# Minibinder design against a Hyalangium DUF5666 domain-containing protein

Target sequence: MGTLGLVSMPALAQEPPAEVRSLREVSGPITAVNLRGGTVTVELEQANERVELRVDGDTTIFLPGRTGHLADLKAGQRVRAAYEPRERIWVAQWIELLEP

Starting binder: PSPEEKDRLQQEYYRQGEEWTERELEERGGTPEEREEIRREGRQRSHRNYKEALRRLREEEAAQ

Modelled complex:
């Protein structure tokens, strides 16, 4: 790699396109919504795992025809979500409600 | 920026992303999976533009 360090940030080893931009994606049904804690839990169909995502004021929640807030989501609804896997918390960047 | 300003910004870029998505669906739409991919891309565009606009607003507030 160049010794000048001109491209240190974009020269991540694998060019992890969406992951390098701090985005991973999951889809599946919501199993829990914690309005006080600001989280939503989504089940991964293929892995029988659940991912708990933090939702904050910068998170975009896409509803049919508008954006919304965490209070508009309920367990049982299916979503697609992109999140930032930070070391200790996984922060949702956007959550898209999938039509039933 | 205030929560109301954020909401307004999100809505604006949501509309722009939806316009992009509608054009792409008319041109490339097909299977349900293909349409979902296009919608996902539109939402990602909307979110990225919103984040950039929000970053610029925060810079303006810091500069006062």
């Amino acid at each position: 790699m160049g010794t000048l360090g001109l491209v240190s940030m974009p020269a991540l080893a694998q060019e992890p396109p969406a992951e390098v931009r701090s985005l991973r994606e999951v889809s599946g049904p919501i199993t829990a919504v914690n309005l006080r804690g600001g989280t939503v839990t989504v089940e991964l169909e293929q892995a029988n795992e659940r991912v708990e995502l933090r939702v904050d004021g910068d998170t975009t929640i896409f509803l049919p025809g508008r954006t919304g807030h965490l209070a508009d989501l309920k367990a049982g609804q299916r979503v697609r979500a992109a999140y930032e896997p930070r070391e200790r918390i996984w922060v949702a960047q956007w959550i898209e409600l999938l039509e039933p | 920026p205030s929560p109301e300003e954020k909401d307004r910004l999100q809505q604006e870029y949501y509309r722009q992303g939806e316009e992009w998505t509608e054009r792409e669906l008319e041109e490339r739409g097909g299977t349900p999976e293909e349409r979902e991919e296009i919608r996902r891309e539109g939402r990602q565009r909307s979110h990225r533009n919103y984040k950039e606009a929000l970053r610029r607003l925060r810079e303006e507030e810091a500069a006062q």

All structures and binding outcomes here are computed predictions, not measurements.

## Round 1: G17S+Q44H

Gly17 lies in binder helix 1 and Gln44 in helix 2; the starting design has no reliable pose from which to read contacts. The double mutant is predicted to engage the target more tightly and becomes the incumbent. His44 rests against target Trp94, while Ser17 makes no lasting contact. Ring packing may anchor the binder, though replacing glycine could also steady the helix.

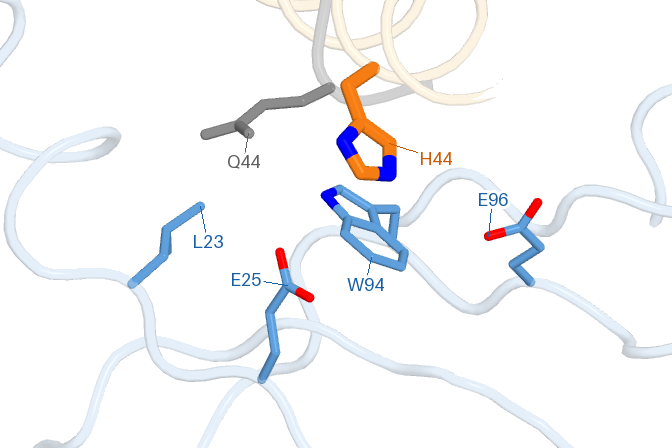
Q44H near target Glu25 and Trp94, with the old side chain gray, the new one orange and target residues blue. The close-ups each come from a single predicted structure, whose polar contacts are dashed; the description keeps to bonds found in a majority of the models.

## Round 2: Q11K+R40K+S46I

Gln11 hydrogen-bonds to target Thr67, backbone included. In helix 2, Arg40 sits near the like-charged target Arg80, and Ser46 grazes target Phe62. The variant is predicted to bind more weakly and is dropped. No reliable pose remains. Losing glutamine's hydrogen bonds is one plausible cause.

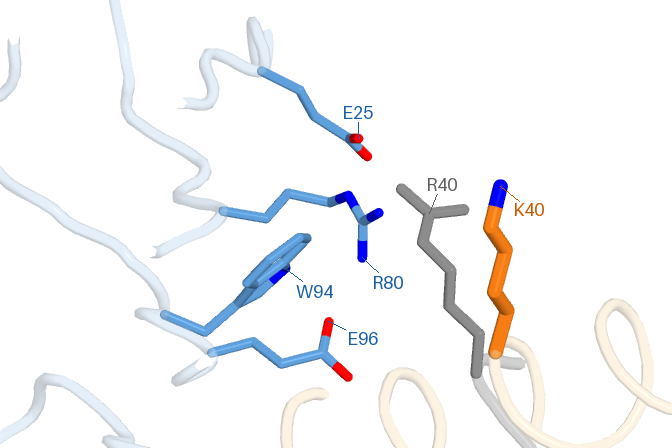
R40K laid onto the earlier pose, near target Glu25 and Arg80.

## Round 3: R43F

Arg43 lies against target Phe62 and forms a salt bridge with target Glu96. Predicted binding is about equal, so the incumbent stays. The pose shifts, with Phe43 touching target Phe62, Trp94 and Glu96. Broader packing and new polar contacts elsewhere may offset the loss of the salt bridge and of a hydrogen bond from binder Lys51.

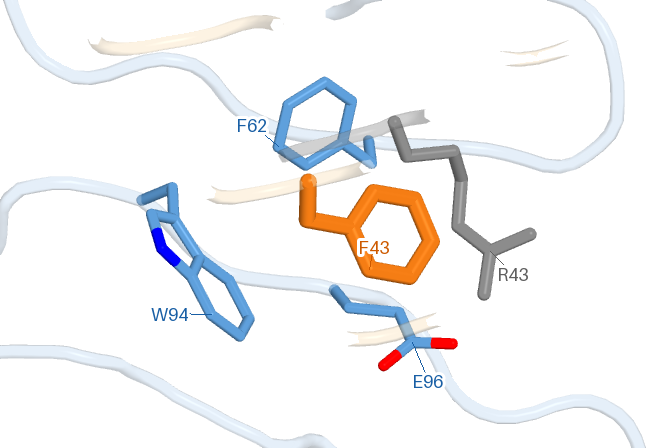
R43F beside target Phe62, Trp94 and Glu96.

## Round 4: K6H+Y14W

In helix 1, Lys6 pairs with target Asp58, and Tyr14 nestles against target Phe62 and the Gly65–Thr67 loop. The computed outcome is a decline, and both mutations are discarded. The variant has no dependable pose. Mostly neutral histidine is a poor salt-bridge partner, and tryptophan may be too bulky; either could be responsible.

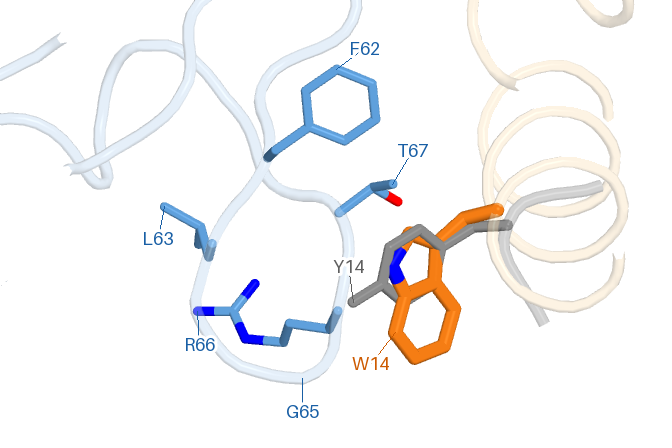
Y14W beside target Phe62 and Gly65–Thr67.

## Round 5: K51I

Lys51, in helix 2, touches target Asp58 and hydrogen-bonds to target Gln93. The mutation strengthens predicted binding and is kept. Ile51 retains the Asp58 contact without the hydrogen bond, and binder Tyr14 gains a bond to the backbone of target Arg66. A compact nonpolar side chain may be less costly to hold in place than flexible lysine.

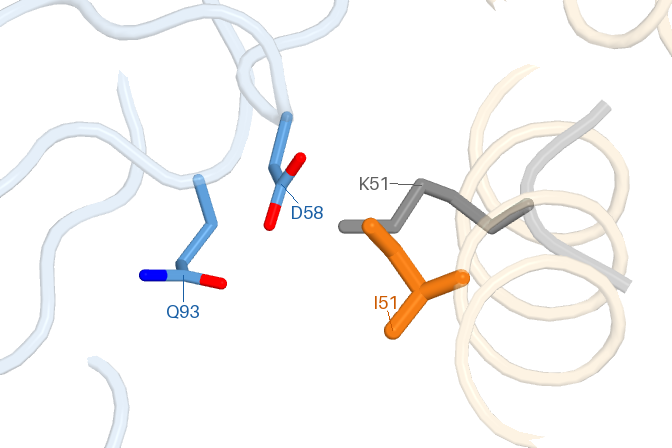
K51I near target Asp58 and Gln93.

## Round 6: Y14F+R15E

Tyr14 now combines its packing with that backbone bond, while its neighbor Arg15 has no steady partner. The variant is modelled to hold the target more tightly and takes over as incumbent. Phe14 keeps the same packing partners, suggesting the hydroxyl is dispensable, and Glu15 stays unengaged. The pose shifts: binder Gln11, Glu36 and Arg43 gain contacts with target Arg66, Arg80 and Trp94, respectively, while binder His47 and Tyr50 lose some. Neither mutation can be credited alone.

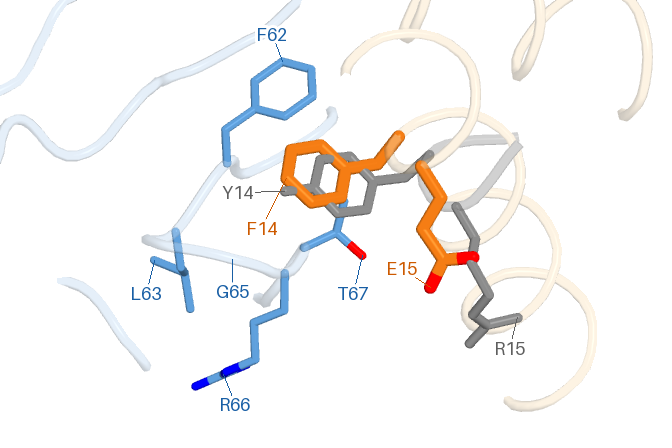
Y14F+R15E, with target Phe62 and Gly65–Thr67.

## Round 7: E26A+T31S

Neither Glu26 in helix 1 nor Thr31 in the connecting loop makes steady target contact. Variant and incumbent are predicted to bind about equally, so the pair is not adopted. Both replacements remain off the interface, which probably explains the tie, although binder Gln11 stops packing against target Arg66.

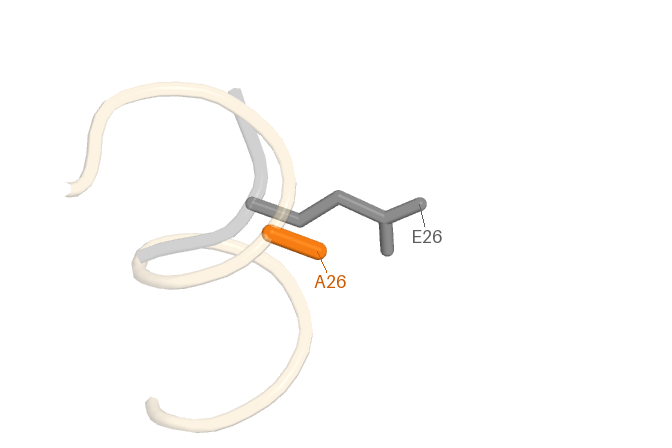
E26A, with no target residue near enough to draw.

## Round 8: E26A+E27R+E36F

Glu26 and Glu27 have no steady partners, whereas Glu36, in helix 2, forms a salt bridge with target Arg80. Predicted binding improves, and all three mutations carry forward. Phe36 packs against Arg80, possibly through a cation–π interaction. As the only one of the three in steady contact, it is the likeliest contributor, but the more positive net charge could also matter.

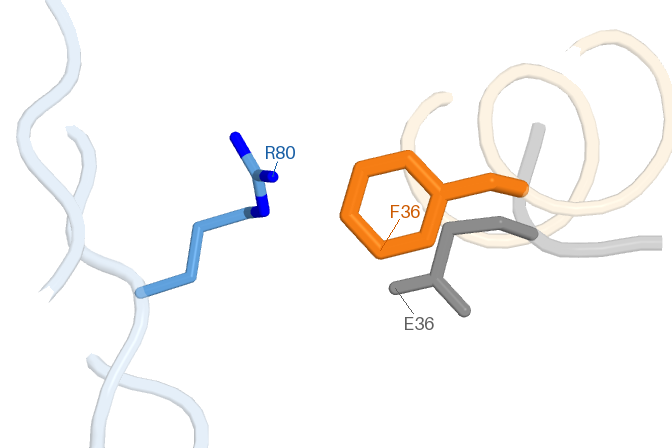
E36F beside target Arg80.

## Round 9: H44F

His44 hydrogen-bonds to target Glu25 and Trp94 and packs against the latter. The computed result is essentially no change, and histidine stays. Phe44 touches target Leu23, Glu25, Ala82 and Trp94, so wider packing appears to compensate for the missing hydrogen bonds.

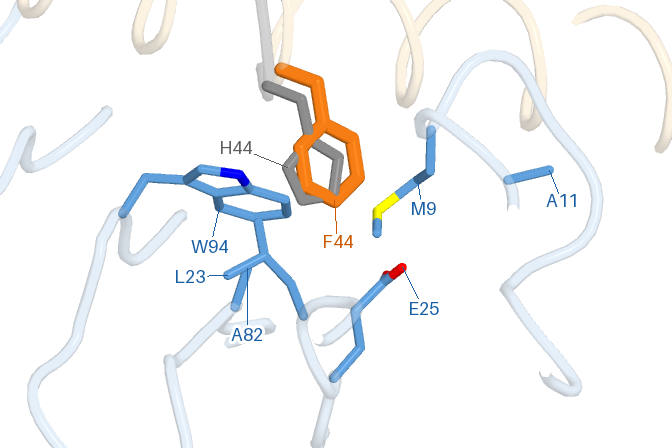
H44F among target Leu23, Glu25, Ala82 and Trp94.

## Round 10: I38L+R40F

In helix 2, Ile38 has no steady partner, while Arg40 now lies along target Glu25 and forms a salt bridge with it. The pair weakens predicted binding and is set aside. Leu38 stays unengaged. Phe40 touches target Glu25, Arg80 and Trp94, but the salt bridge disappears, along with binder His44's contacts. The new ring may crowd its neighbor away from Trp94.

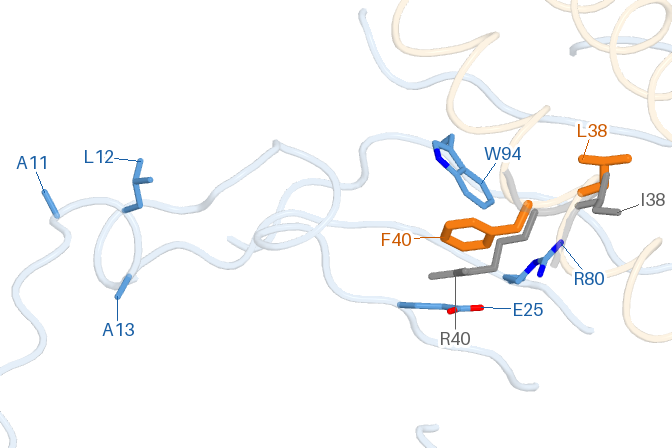
R40F+I38L, with target Glu25, Arg80 and Trp94.

## Round 11: F36E+I51K

Phe36 rests on target Arg80 and Ile51 on target Asp58; both revert to their starting residues. The variant is expected to engage the target less tightly, so the incumbent stands. Glu36 restores its salt bridge, but Lys51 only brushes target Asp58 and Gln93. Packing seems more useful than complementary charge here, although round 5 suggests that position 51 alone could explain the decline.

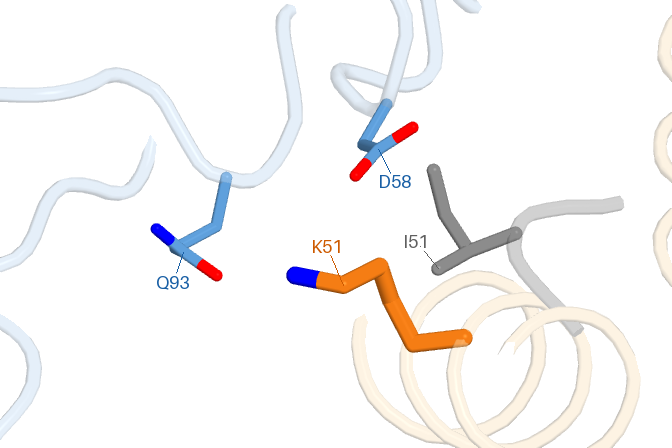
I51K near target Asp58 and Gln93.

## Round 12: F14I+H47L

Phe14 covers target Phe62 and Gly65–Thr67. His47, in helix 2, hydrogen-bonds to target Thr60 and the Gln93 backbone, and packs against target Gln93 and Trp94. The variant is predicted to bind far more weakly and is rejected. No reliable pose survives. Each helix loses a flat ring, and leucine cannot reproduce histidine's hydrogen bonds, so both mutations are suspect.

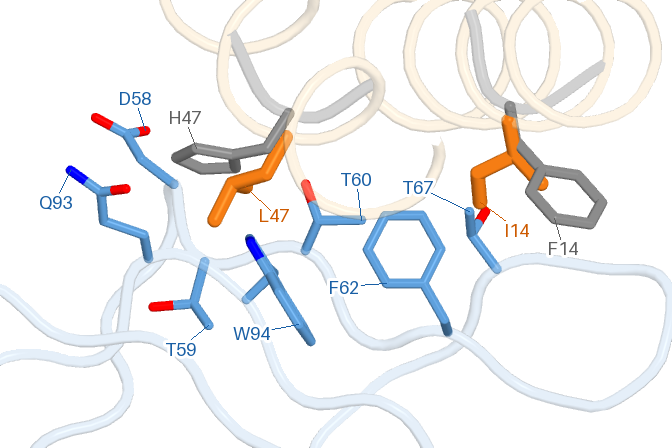
H47L+F14I laid onto the earlier pose, with target Thr60, Phe62, Thr67, Gln93 and Trp94.

## Round 13: F36Y+E41L

Phe36 packs against target Arg80, and Glu41, also in helix 2, grazes target Leu12. Predicted binding is roughly level with the incumbent, which stays. Tyr36 preserves the Arg80 contact, and Leu41 finds no steady partner. Either aromatic ring seems adequate at position 36.

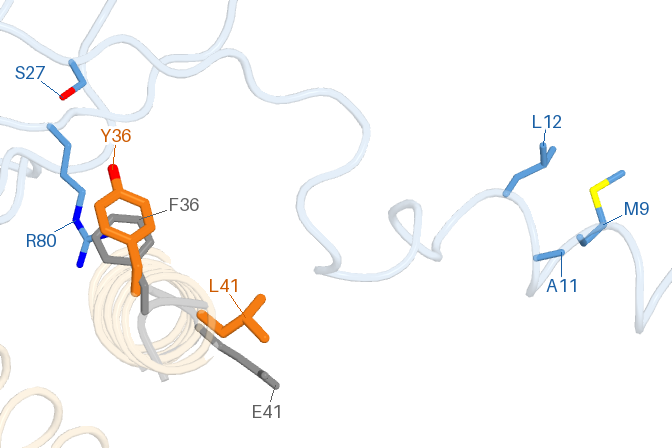
F36Y+E41L, with target Leu12 and Arg80.

## Round 14: D7H+E37F+H47L

Asp7, in helix 1, hydrogen-bonds to target His69. Glu37 has no steady contact, and His47 links target Thr60 and Gln93 beside Trp94. The computed outcome is a steep decline, and nothing is kept. Again there is no dependable pose. H47L is shared with round 12, which points toward His47, though losing Asp7's bond may contribute.

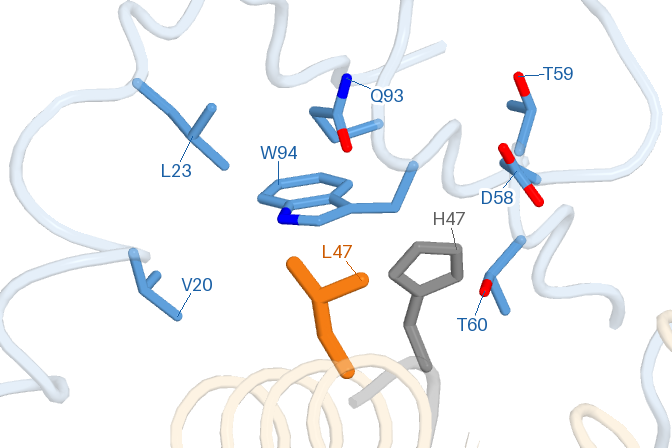
H47L near target Thr60, Gln93 and Trp94.

## Round 15: Q11E+H44R+H47N

Gln11 bonds to target Thr67 and packs against target Arg66. His44 bonds to target Glu25 and Trp94, and His47 to target Thr60 and Gln93. Together the mutations greatly weaken predicted binding and are discarded. In a shifted pose, Glu11 hardly reaches Thr67, Arg44 pairs with Glu25 but leaves Trp94, and Asn47 keeps its packing without hydrogen bonds. One new salt bridge apparently cannot replace several well-placed polar contacts.

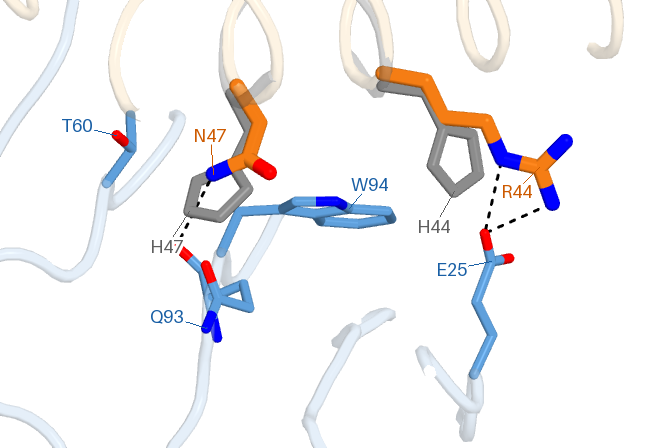
H47N+H44R with the old binder laid onto the new pose, near target Glu25, Thr60, Gln93 and Trp94.

## Round 16: F14M+R40Q

Phe14 sits against target Phe62 and Gly65–Thr67, and Arg40 pairs with target Glu25. The variant is predicted to hold the target less tightly and is not adopted. Met14 loses the Gly65 contact. Gln40 touches target Trp94 but offers Glu25 only a neutral hydrogen bond. Poorer loop coverage, the lost charge pair, or both may be responsible.

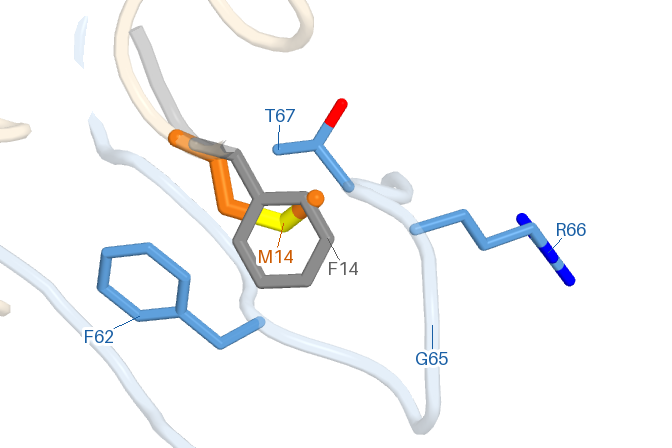
F14M beside target Phe62 and Gly65–Thr67.

## The final design

The round 8 design is the best overall, carrying Y14F+R15E+G17S+E26A+E27R+E36F+Q44H+K51I. It is predicted to bind far better than the start, with a confidently modelled interface.

Final binder: PSPEEKDRLQQEYFEQSEEWTERELARRGGTPEERFEIRREGRHRSHRNYIEALRRLREEEAAQ

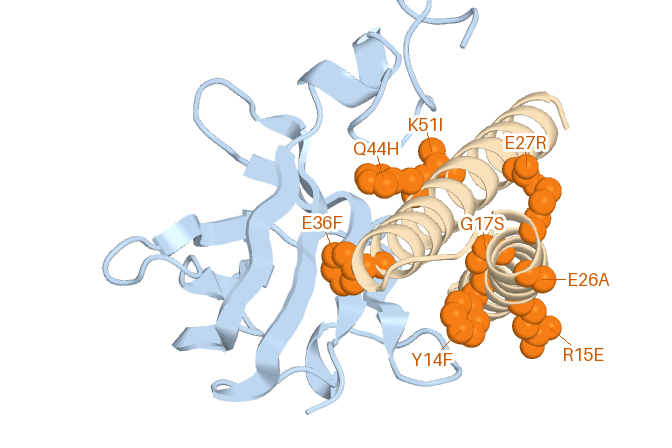
The final complex, with the target pale blue, the binder pale orange and side chains that differ from the start as orange spheres.

## What this target wants

The predictions favor rings against target Phe62 and Trp94, surrounded by polar contacts. On binder helix 1, they favor Phe14 over Phe62 and the adjoining loop, with Gln11 bonding to target Thr67. Binder Lys6, Asp7 and Gln10 extend that face to target Asp58, His69 and the Thr59 backbone, respectively.

On helix 2, they favor His47 between target Thr60 and Gln93, histidine or phenylalanine at 44 against Trp94, and Arg40 opposite target Glu25. Phenylalanine or tyrosine at 36 suits target Arg80, and isoleucine outperforms lysine at 51. Position 43 accepts arginine or phenylalanine. Binder Ser46 touches target Phe62, and binder Arg58 pairs with target Asp58.

The predictions argue most strongly against replacing His47, since every variant that does so falls sharply. They also disfavor variants with tryptophan, isoleucine or methionine at 14, a charge at 11, or no arginine at 40. All these mutations come in combinations, so their individual costs remain inferred.